# Side-chain edits in a minibinder for a bacterial STAS domain-containing protein

The target was a bacterial STAS domain-containing protein.

Target sequence: MKALSYGEITDGGLSVFQSVARLDDDNRLVLTFEGAIRIDNPYRYLSSYLDELARVLPQHPITSTVMDFVKMRFCNSNGFYVIMDIVDAVYNLVPGRVTVRRILDDDWQHETLPILLNLNEEHVAARTTFEDVKET

Starting binder sequence: RRRTPREVVADALRELQRFHPGRDVAAVLAGLSPRLAEYIAAGDPKGVADEAADYYVEHGPELTAEERRMVLQLVRIVRQAARE

A model of the two together, with the target as the first chain:
Amino acid sequence: MKALSYGEITDGGLSVFQSVARLDDDNRLVLTFEGAIRIDNPYRYLSSYLDELARVLPQHPITSTVMDFVKMRFCNSNGFYVIMDIVDAVYNLVPGRVTVRRILDDDWQHETLPILLNLNEEHVAARTTFEDVKET
Amino acid sequence: RRRTPREVVADALRELQRFHPGRDVAAVLAGLSPRLAEYIAAGDPKGVADEAADYYVEHGPELTAEERRMVLQLVRIVRQAARE
């Protein structure tokens, strides 16, 4: 599995949020989200990650995507905007089916993710499948 | 042919109303947050999106499932319209 890009928010030298874009051997994009977005301006840390995603995603023959939210614990309002931008980059730049992993018993994720992903748009809904996993 | 800020907010409410045909979305939103109602009345798309997102984060657990969807959908619709 090859890393294409990563974004990270640090606080006091510690990683508090990470998003990583990886390409596996089957040309599947694996995009993970881990941690919490609590700072006022997440774009301070993540704007270069967004720019790099827009540049690199079209350069690879990606055929499908996994977006993994299983380890994402919290997101403030400015975090919603950043997550929407990352998600939009995938749906706009990468073809194929999108599998979204989320925690089975997390009501917030089940309610929030369809809206953040923009499932009201037919071209998004037609490509998207949810994979509900147990928290471990 | 660019839309004015007021037209962006009005169009967003019209679209949101289509997703909630059994509810008066303007009345529901005004009942939830007077500050959100003020931004809507002022025709301020950025204020609407920011206040709705903050409201969702701060008060989401106190809302019904439909109200949570309504508030967050408003954020999504207004943000997308503002970027066009």

All structures and binding outcomes described here were computational predictions, and none was checked by experiment.

## Step 1: R69L

The edit R69L replaced an arginine in binder helix 5 that lay against the target's I115. It was predicted to destabilize the complex, and the starting sequence remained the working design. The variant could not be placed on the target with confidence, so its contacts were unknown and the cause of the loss stayed open.

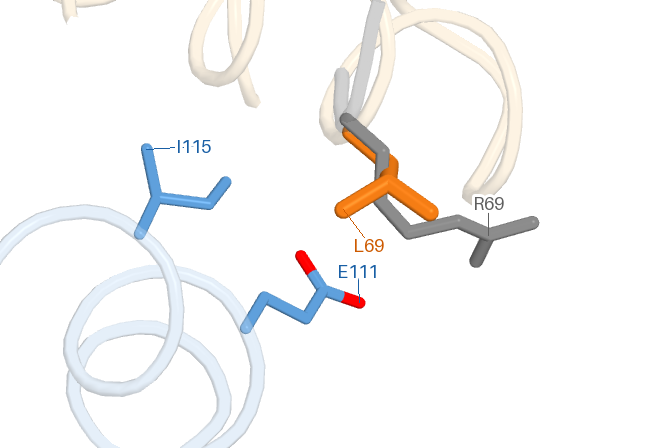
R69L is shown near the target's E111 and I115, with the old side chain in gray, the new one in orange and target residues in blue. Dashes in these pictures mark polar contacts in a single prediction; a bond that most other predictions lack is treated as absent in the text.

## Step 2: R79Y

Also in helix 5, the binder's R79 rested on the target's Y81, hydrogen-bonded to Y43 and formed a salt bridge with D85. R79Y was predicted to stabilize the complex greatly and entered the working design.

The tyrosine gave up the salt bridge and the Y43 bond, but covered both Y81 and M84 and hydrogen-bonded to the side chain and backbone of D85. Nearby, the binder's R76 exchanged a hydrogen bond to the backbone of the target's I115 for packing against that residue. A broad, rigid ring probably suited the Y81 and M84 surface better than a flexible chain did.

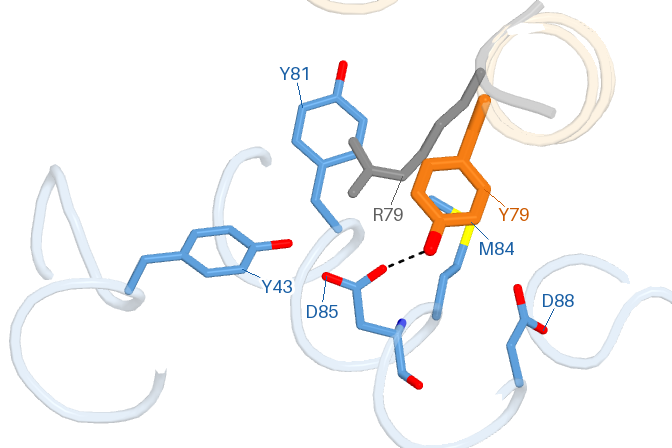
R79Y is shown with the target's Y43, Y81, M84, D85 and D88.

## Step 3: R76M

R76M altered a helix 5 arginine that touched the target's M84, I115 and N118, paired with D88 and hydrogen-bonded to the backbone of L116. A large destabilization of the complex was predicted, and R76 was retained. No reliable binding arrangement emerged for the variant. Methionine resembles arginine's nonpolar stem but can neither balance a carboxylate nor donate a side-chain hydrogen bond, so the charged tip was the likely missing element.

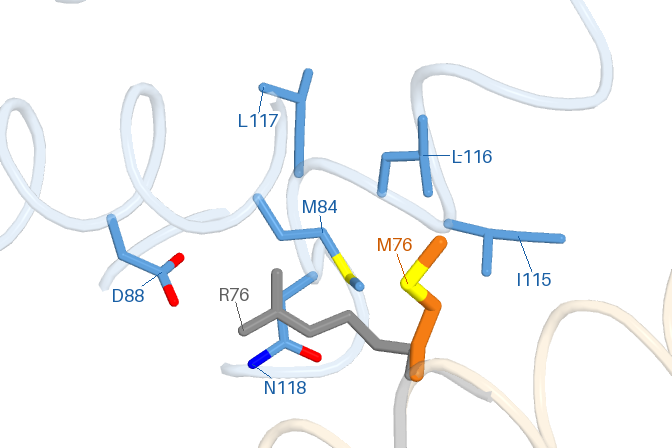
R76M, laid onto the earlier design's pose, is shown with the target's M84, D88, I115, L116, L117 and N118.

## Step 4: A42D

The binder's A42, in helix 3, had no lasting contact with the target. With A42D the predicted stability of the complex was essentially unchanged, and the edit was not adopted. The aspartate also stayed clear of the target, which presumably left its charge little to act on.

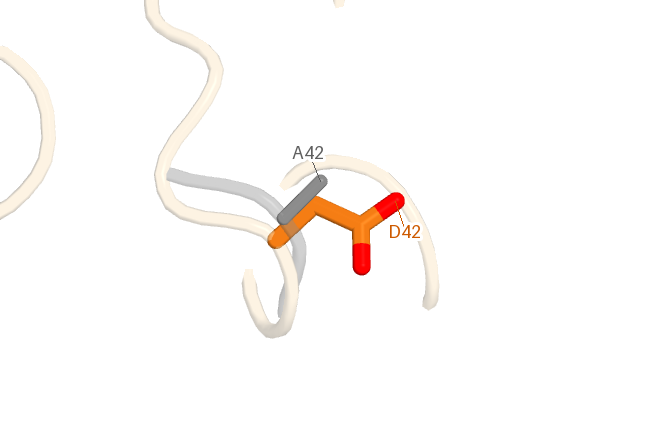
A42D is shown with no target residue close enough to draw.

## Step 5: Y56I

In binder helix 4, Y56 lay against the target's F80 and hydrogen-bonded to T112. The edit Y56I was predicted to destabilize the complex severely, so the tyrosine stayed. Isoleucine still touched F80, but the T112 bond was gone, and the binder's R68 no longer packed against the target's E111. The site appeared to need the reach of the ring, its hydroxyl or both.

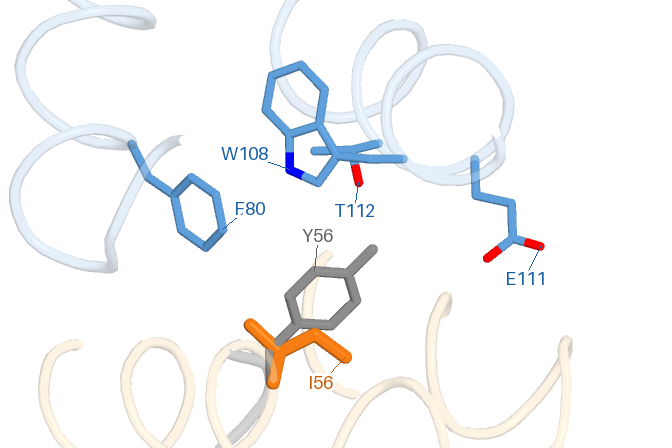
Y56I is shown among the target's F80, W108, E111 and T112.

## Step 6: A49H

A49H enlarged a helix 4 residue whose backbone hydrogen-bonded to the target's Y81. The prediction was a strongly destabilized complex, and the working design kept its alanine. Histidine both touched Y81 and hydrogen-bonded to it, but the neighbouring binder residue D50 lost its backbone bond to that tyrosine. The added bulk may have disturbed a close approach between Y81 and the helix backbone.

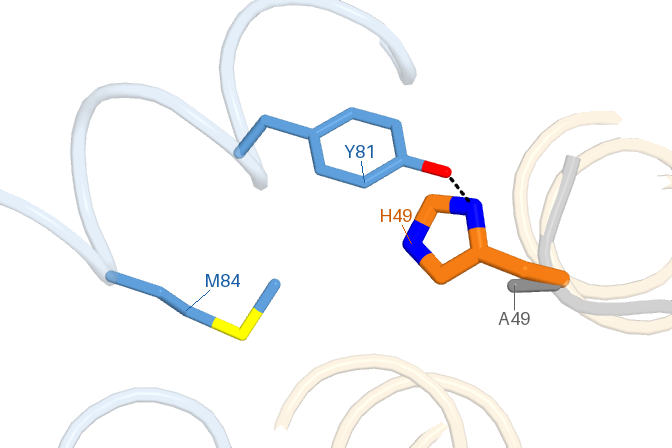
A49H is shown beside the target's Y81 and M84.

## Step 7: Y79M

Y79M replaced the binder tyrosine that covered the target's Y81 and M84 and hydrogen-bonded to D85. It was predicted to destabilize the complex markedly and was discarded. Methionine still reached Y81 and M84, but the bonds to D85 disappeared, as did the packing of the binder's R68 against the target's E111. Nonpolar contact from a slender chain seemed insufficient, although this edit could not separate loss of the ring from loss of the hydroxyl.

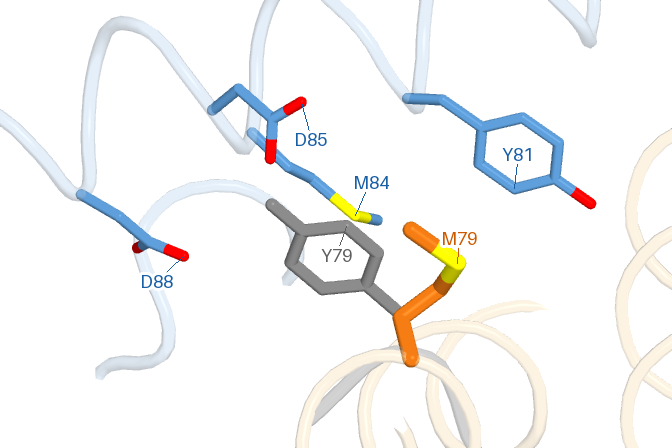
Y79M is shown with the target's Y81, M84, D85 and D88.

## Step 8: F19R

The binder's F19, in helix 1, leaned on the target's N120. F19R was predicted to stabilize the complex and joined R79Y in the working design. Arginine touched the same asparagine without forming a new bond, so the contacts did not explain the gain. The phenyl ring may simply have been an awkward fit beside this polar loop residue.

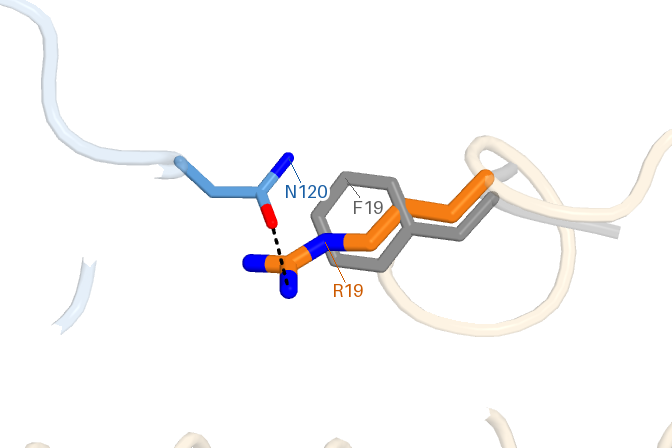
F19R is shown next to the target's N120.

## Step 9: R35E

R35E reversed the charge of a helix 3 residue that made no persistent contact with the target. It was predicted neither to stabilize nor to destabilize the complex appreciably, and R35 remained. The glutamate found no partner either, suggesting that charge mattered little this far from the interface.

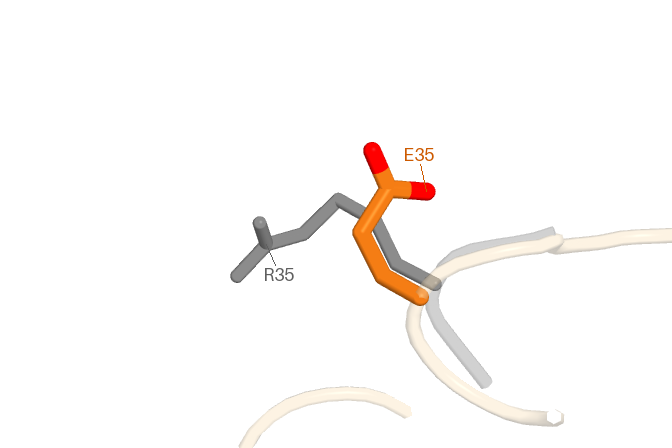
R35E is shown without target residues, none being near enough to draw.

## Step 10: T4S

T4 sat in a loop near the binder's N-terminus, away from the target. Predicted stability was about the same after T4S, and the working design was left alone. Serine was equally out of contact, and it preserved the hydroxyl while removing only a methyl group, so little effect was to be expected.

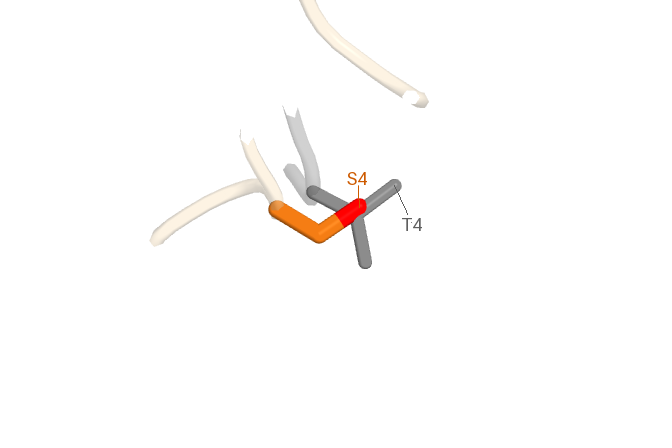
T4S is shown with no target residue within drawing range.

## Step 11: Y79R

Y79R restored the original arginine in place of the binder ring that spanned the target's Y81 and M84 and bonded to D85. The reversal was predicted to destabilize the complex greatly, and Y79 was kept.

Arginine recovered the Y43 hydrogen bond and the D85 salt bridge, and it touched both Y81 and M84. The binder's R76 regained its bond to the backbone of the target's I115 but stopped packing against I115 and L116. As in step 2, ring shape and the accompanying fit of R76 seemed to matter more than a charge pair at position 79.

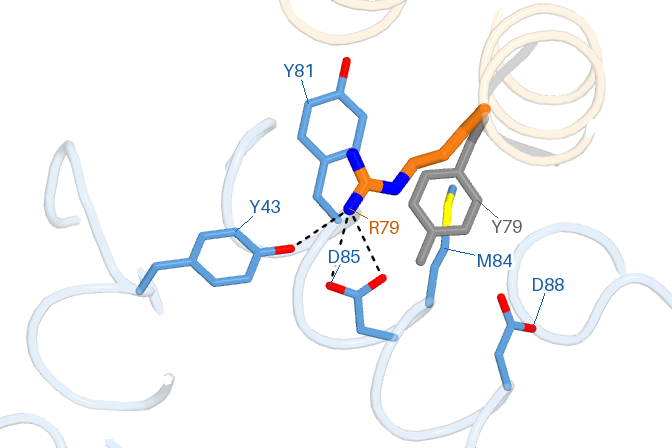
Y79R is shown among the target's Y43, Y81, M84, D85 and D88.

## Step 12: Q80N

The binder's Q80, in helix 5, hydrogen-bonded to the target's N118. Shortening it by a methylene group, Q80N was predicted to stabilize the complex and was carried forward with R79Y and F19R. Asparagine bonded to the same partner, so the contacts alone gave no reason for the gain. A shorter amide might have made that bond with less loss of side-chain freedom.

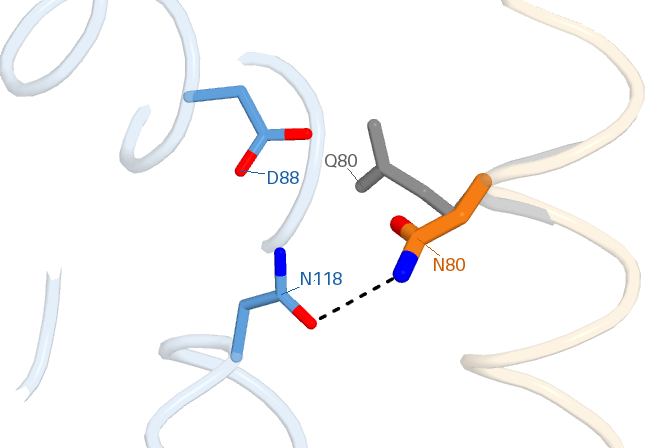
Q80N is shown with the target's D88 and N118.

## Step 13: R69Q

By this stage the binder's R69 only grazed the target's I115. R69Q left the predicted stability of the complex much as it was and was not taken up. Glutamine made a similarly faint contact, with the target's E111. Together with step 1, this suggested a peripheral site that tolerated a polar residue better than leucine, though the two edits were made in different working designs.

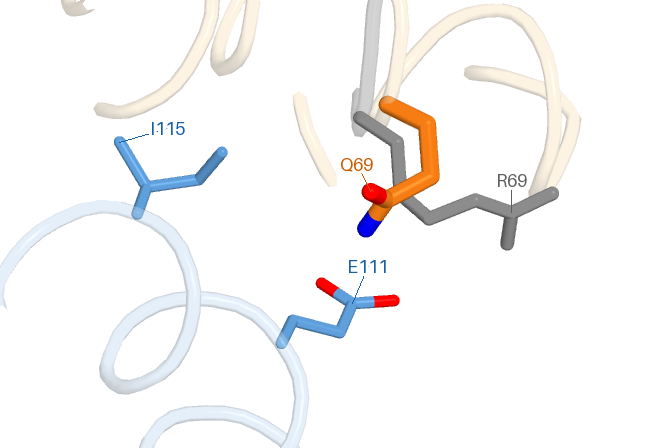
R69Q is shown near the target's E111 and I115.

## Step 14: R19L

R19L put leucine in place of the helix 1 arginine that rested against the target's N120. No clear change in stability was predicted, so R19 stayed. Leucine maintained the N120 contact, while the binder's Y79 lost its hydrogen bond to the backbone of the target's D85. Since an uncharged residue served about as well, the gain in step 8 probably owed more to removing phenylalanine than to adding a charge.

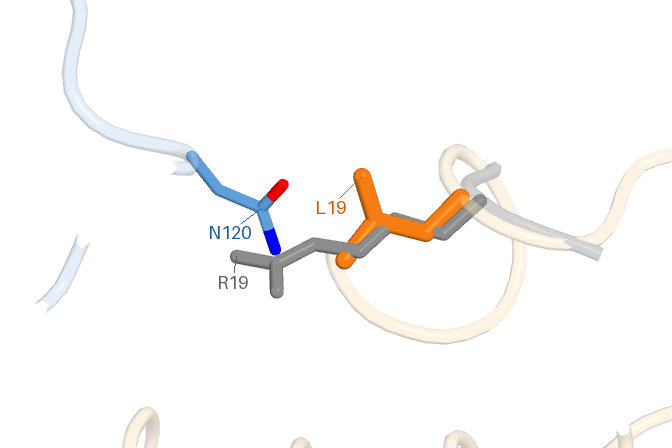
R19L is shown beside the target's N120.

## Step 15: R68M

The binder's R68, in helix 5, lay along the target's E111 and formed a salt bridge with it. R68M was predicted to leave the complex about as stable as before, and the working design did not change.

Methionine kept the packing, and the binder's R69 took over the salt bridge. The binder's Y56 moved its hydrogen bond from the target's E111, its partner by then, to T112, while R19 gained one to the target's N120. These adjustments may have compensated for the missing charge.

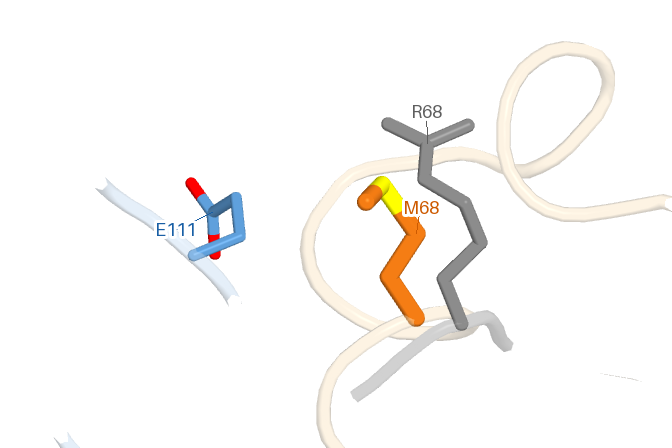
R68M is shown against the target's E111.

## Step 16: R68E

R68E exchanged the same binder arginine, the partner of the target's E111, for glutamate. Here the complex was predicted to be heavily destabilized, and the edit was dropped. The new carboxylate sat close to that of E111, and the binder's Y56 lost its hydrogen bond to E111. Because neutral methionine had been tolerated, repulsion between like charges was a likelier cause than loss of the salt bridge alone.

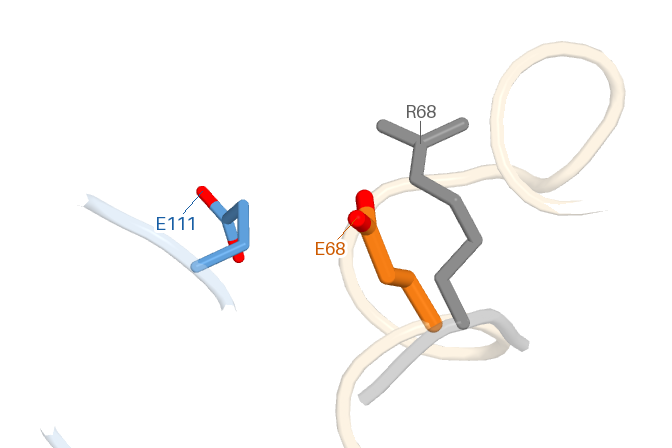
R68E is shown with the target's E111.

## Step 17: Y79W

Y79W introduced a larger ring where the binder's tyrosine contacted the target's Y81 and M84 and hydrogen-bonded to D85. The two residues gave about equal predicted stability, and tyrosine was retained. Tryptophan lay against Y81, M84 and D85 without the hydrogen bonds. Set beside the losses with methionine and arginine, this pointed to a broad aromatic face as the main requirement, with the extra surface perhaps offsetting the missing bonds.

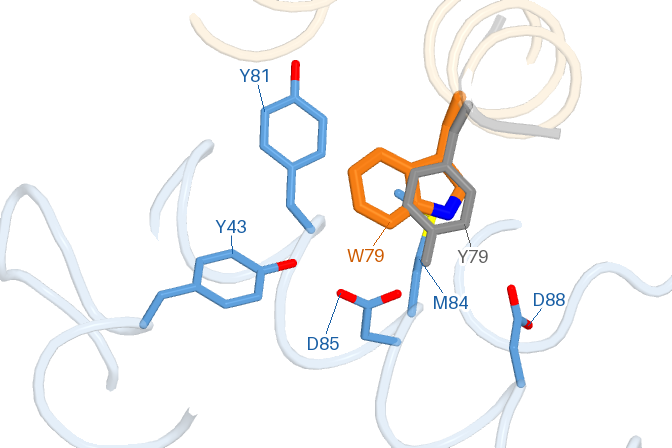
Y79W is shown with the target's Y43, Y81, M84, D85 and D88.

## Step 18: V57P

In binder helix 4, V57 nestled against the target's N76, S77 and F80. V57P was predicted to destabilize the complex and was set aside. Proline lost those contacts and touched the target's F74 instead. It lacks the backbone amide hydrogen used in helical bonding, so local distortion may have added to the poorer fit.

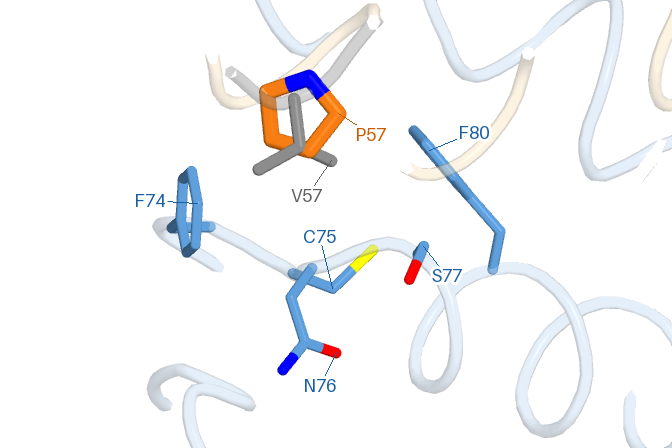
V57P is shown near the target's F74, C75, N76, S77 and F80.

## Step 19: V57Y

V57Y placed an aromatic side chain at the binder position where valine met the target's N76, S77 and F80. A less stable complex was predicted, and V57 remained. Tyrosine reached F74 and N76 in the target's loop but no longer touched S77 or F80. Proline had lost those same contacts, which suggested that the site favored a compact side chain able to sit against the target helix.

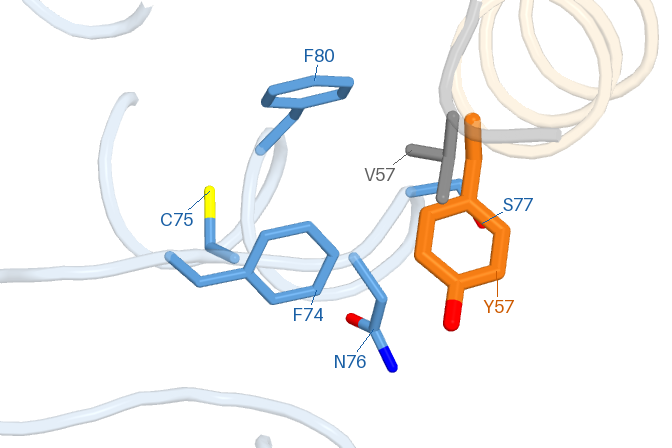
V57Y is shown among the target's F74, C75, N76, S77 and F80.

## The final design and the target's preferences

The best design carried F19R/R79Y/Q80N. Its interface was modelled with confidence, and its complex was predicted to be far more stable than the starting one, with the largest gain arising at R79Y.

Final binder sequence: RRRTPREVVADALRELQRRHPGRDVAAVLAGLSPRLAEYIAAGDPKGVADEAADYYVEHGPELTAEERRMVLQLVRIVYNAARE

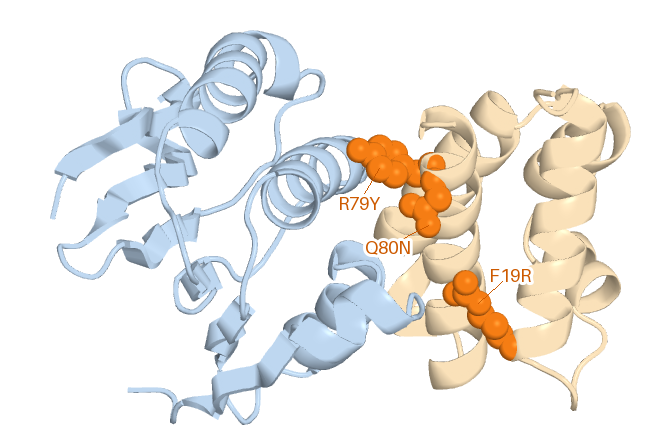
The whole final complex is shown with the target in pale blue, the binder in pale orange and the side chains that differ from the start as orange spheres.

Binder helices 4 and 5 carried most of the modelled interface. In helix 5, the predictions favored tyrosine or tryptophan at position 79, over the target's Y81 and M84, and arginine at 76, reaching the target's D88 and L116 backbone. At binder position 80 they preferred asparagine to glutamine as a partner for the target's N118. In helix 4, they favored a small residue at 49 beside the target's Y81, tyrosine at 56 spanning the target's F80 and the E111/T112 region, and a compact valine at 57. The binder's D50, A53, D54, L72, Q73 and R83 also contacted the target but were never varied.

Other binder positions were more permissive. Arginine and leucine both served at 19, arginine and methionine at 68, and arginine and glutamine at 69, while the edits at 4, 35 and 42 made no appreciable difference. The predictions argued against a negative charge facing the target's E111, added bulk at binder positions 49 and 57, proline at 57, phenylalanine at 19 and leucine at 69. They also strongly disfavored giving up the aromatic rings at 56 and 79 or the arginine at 76.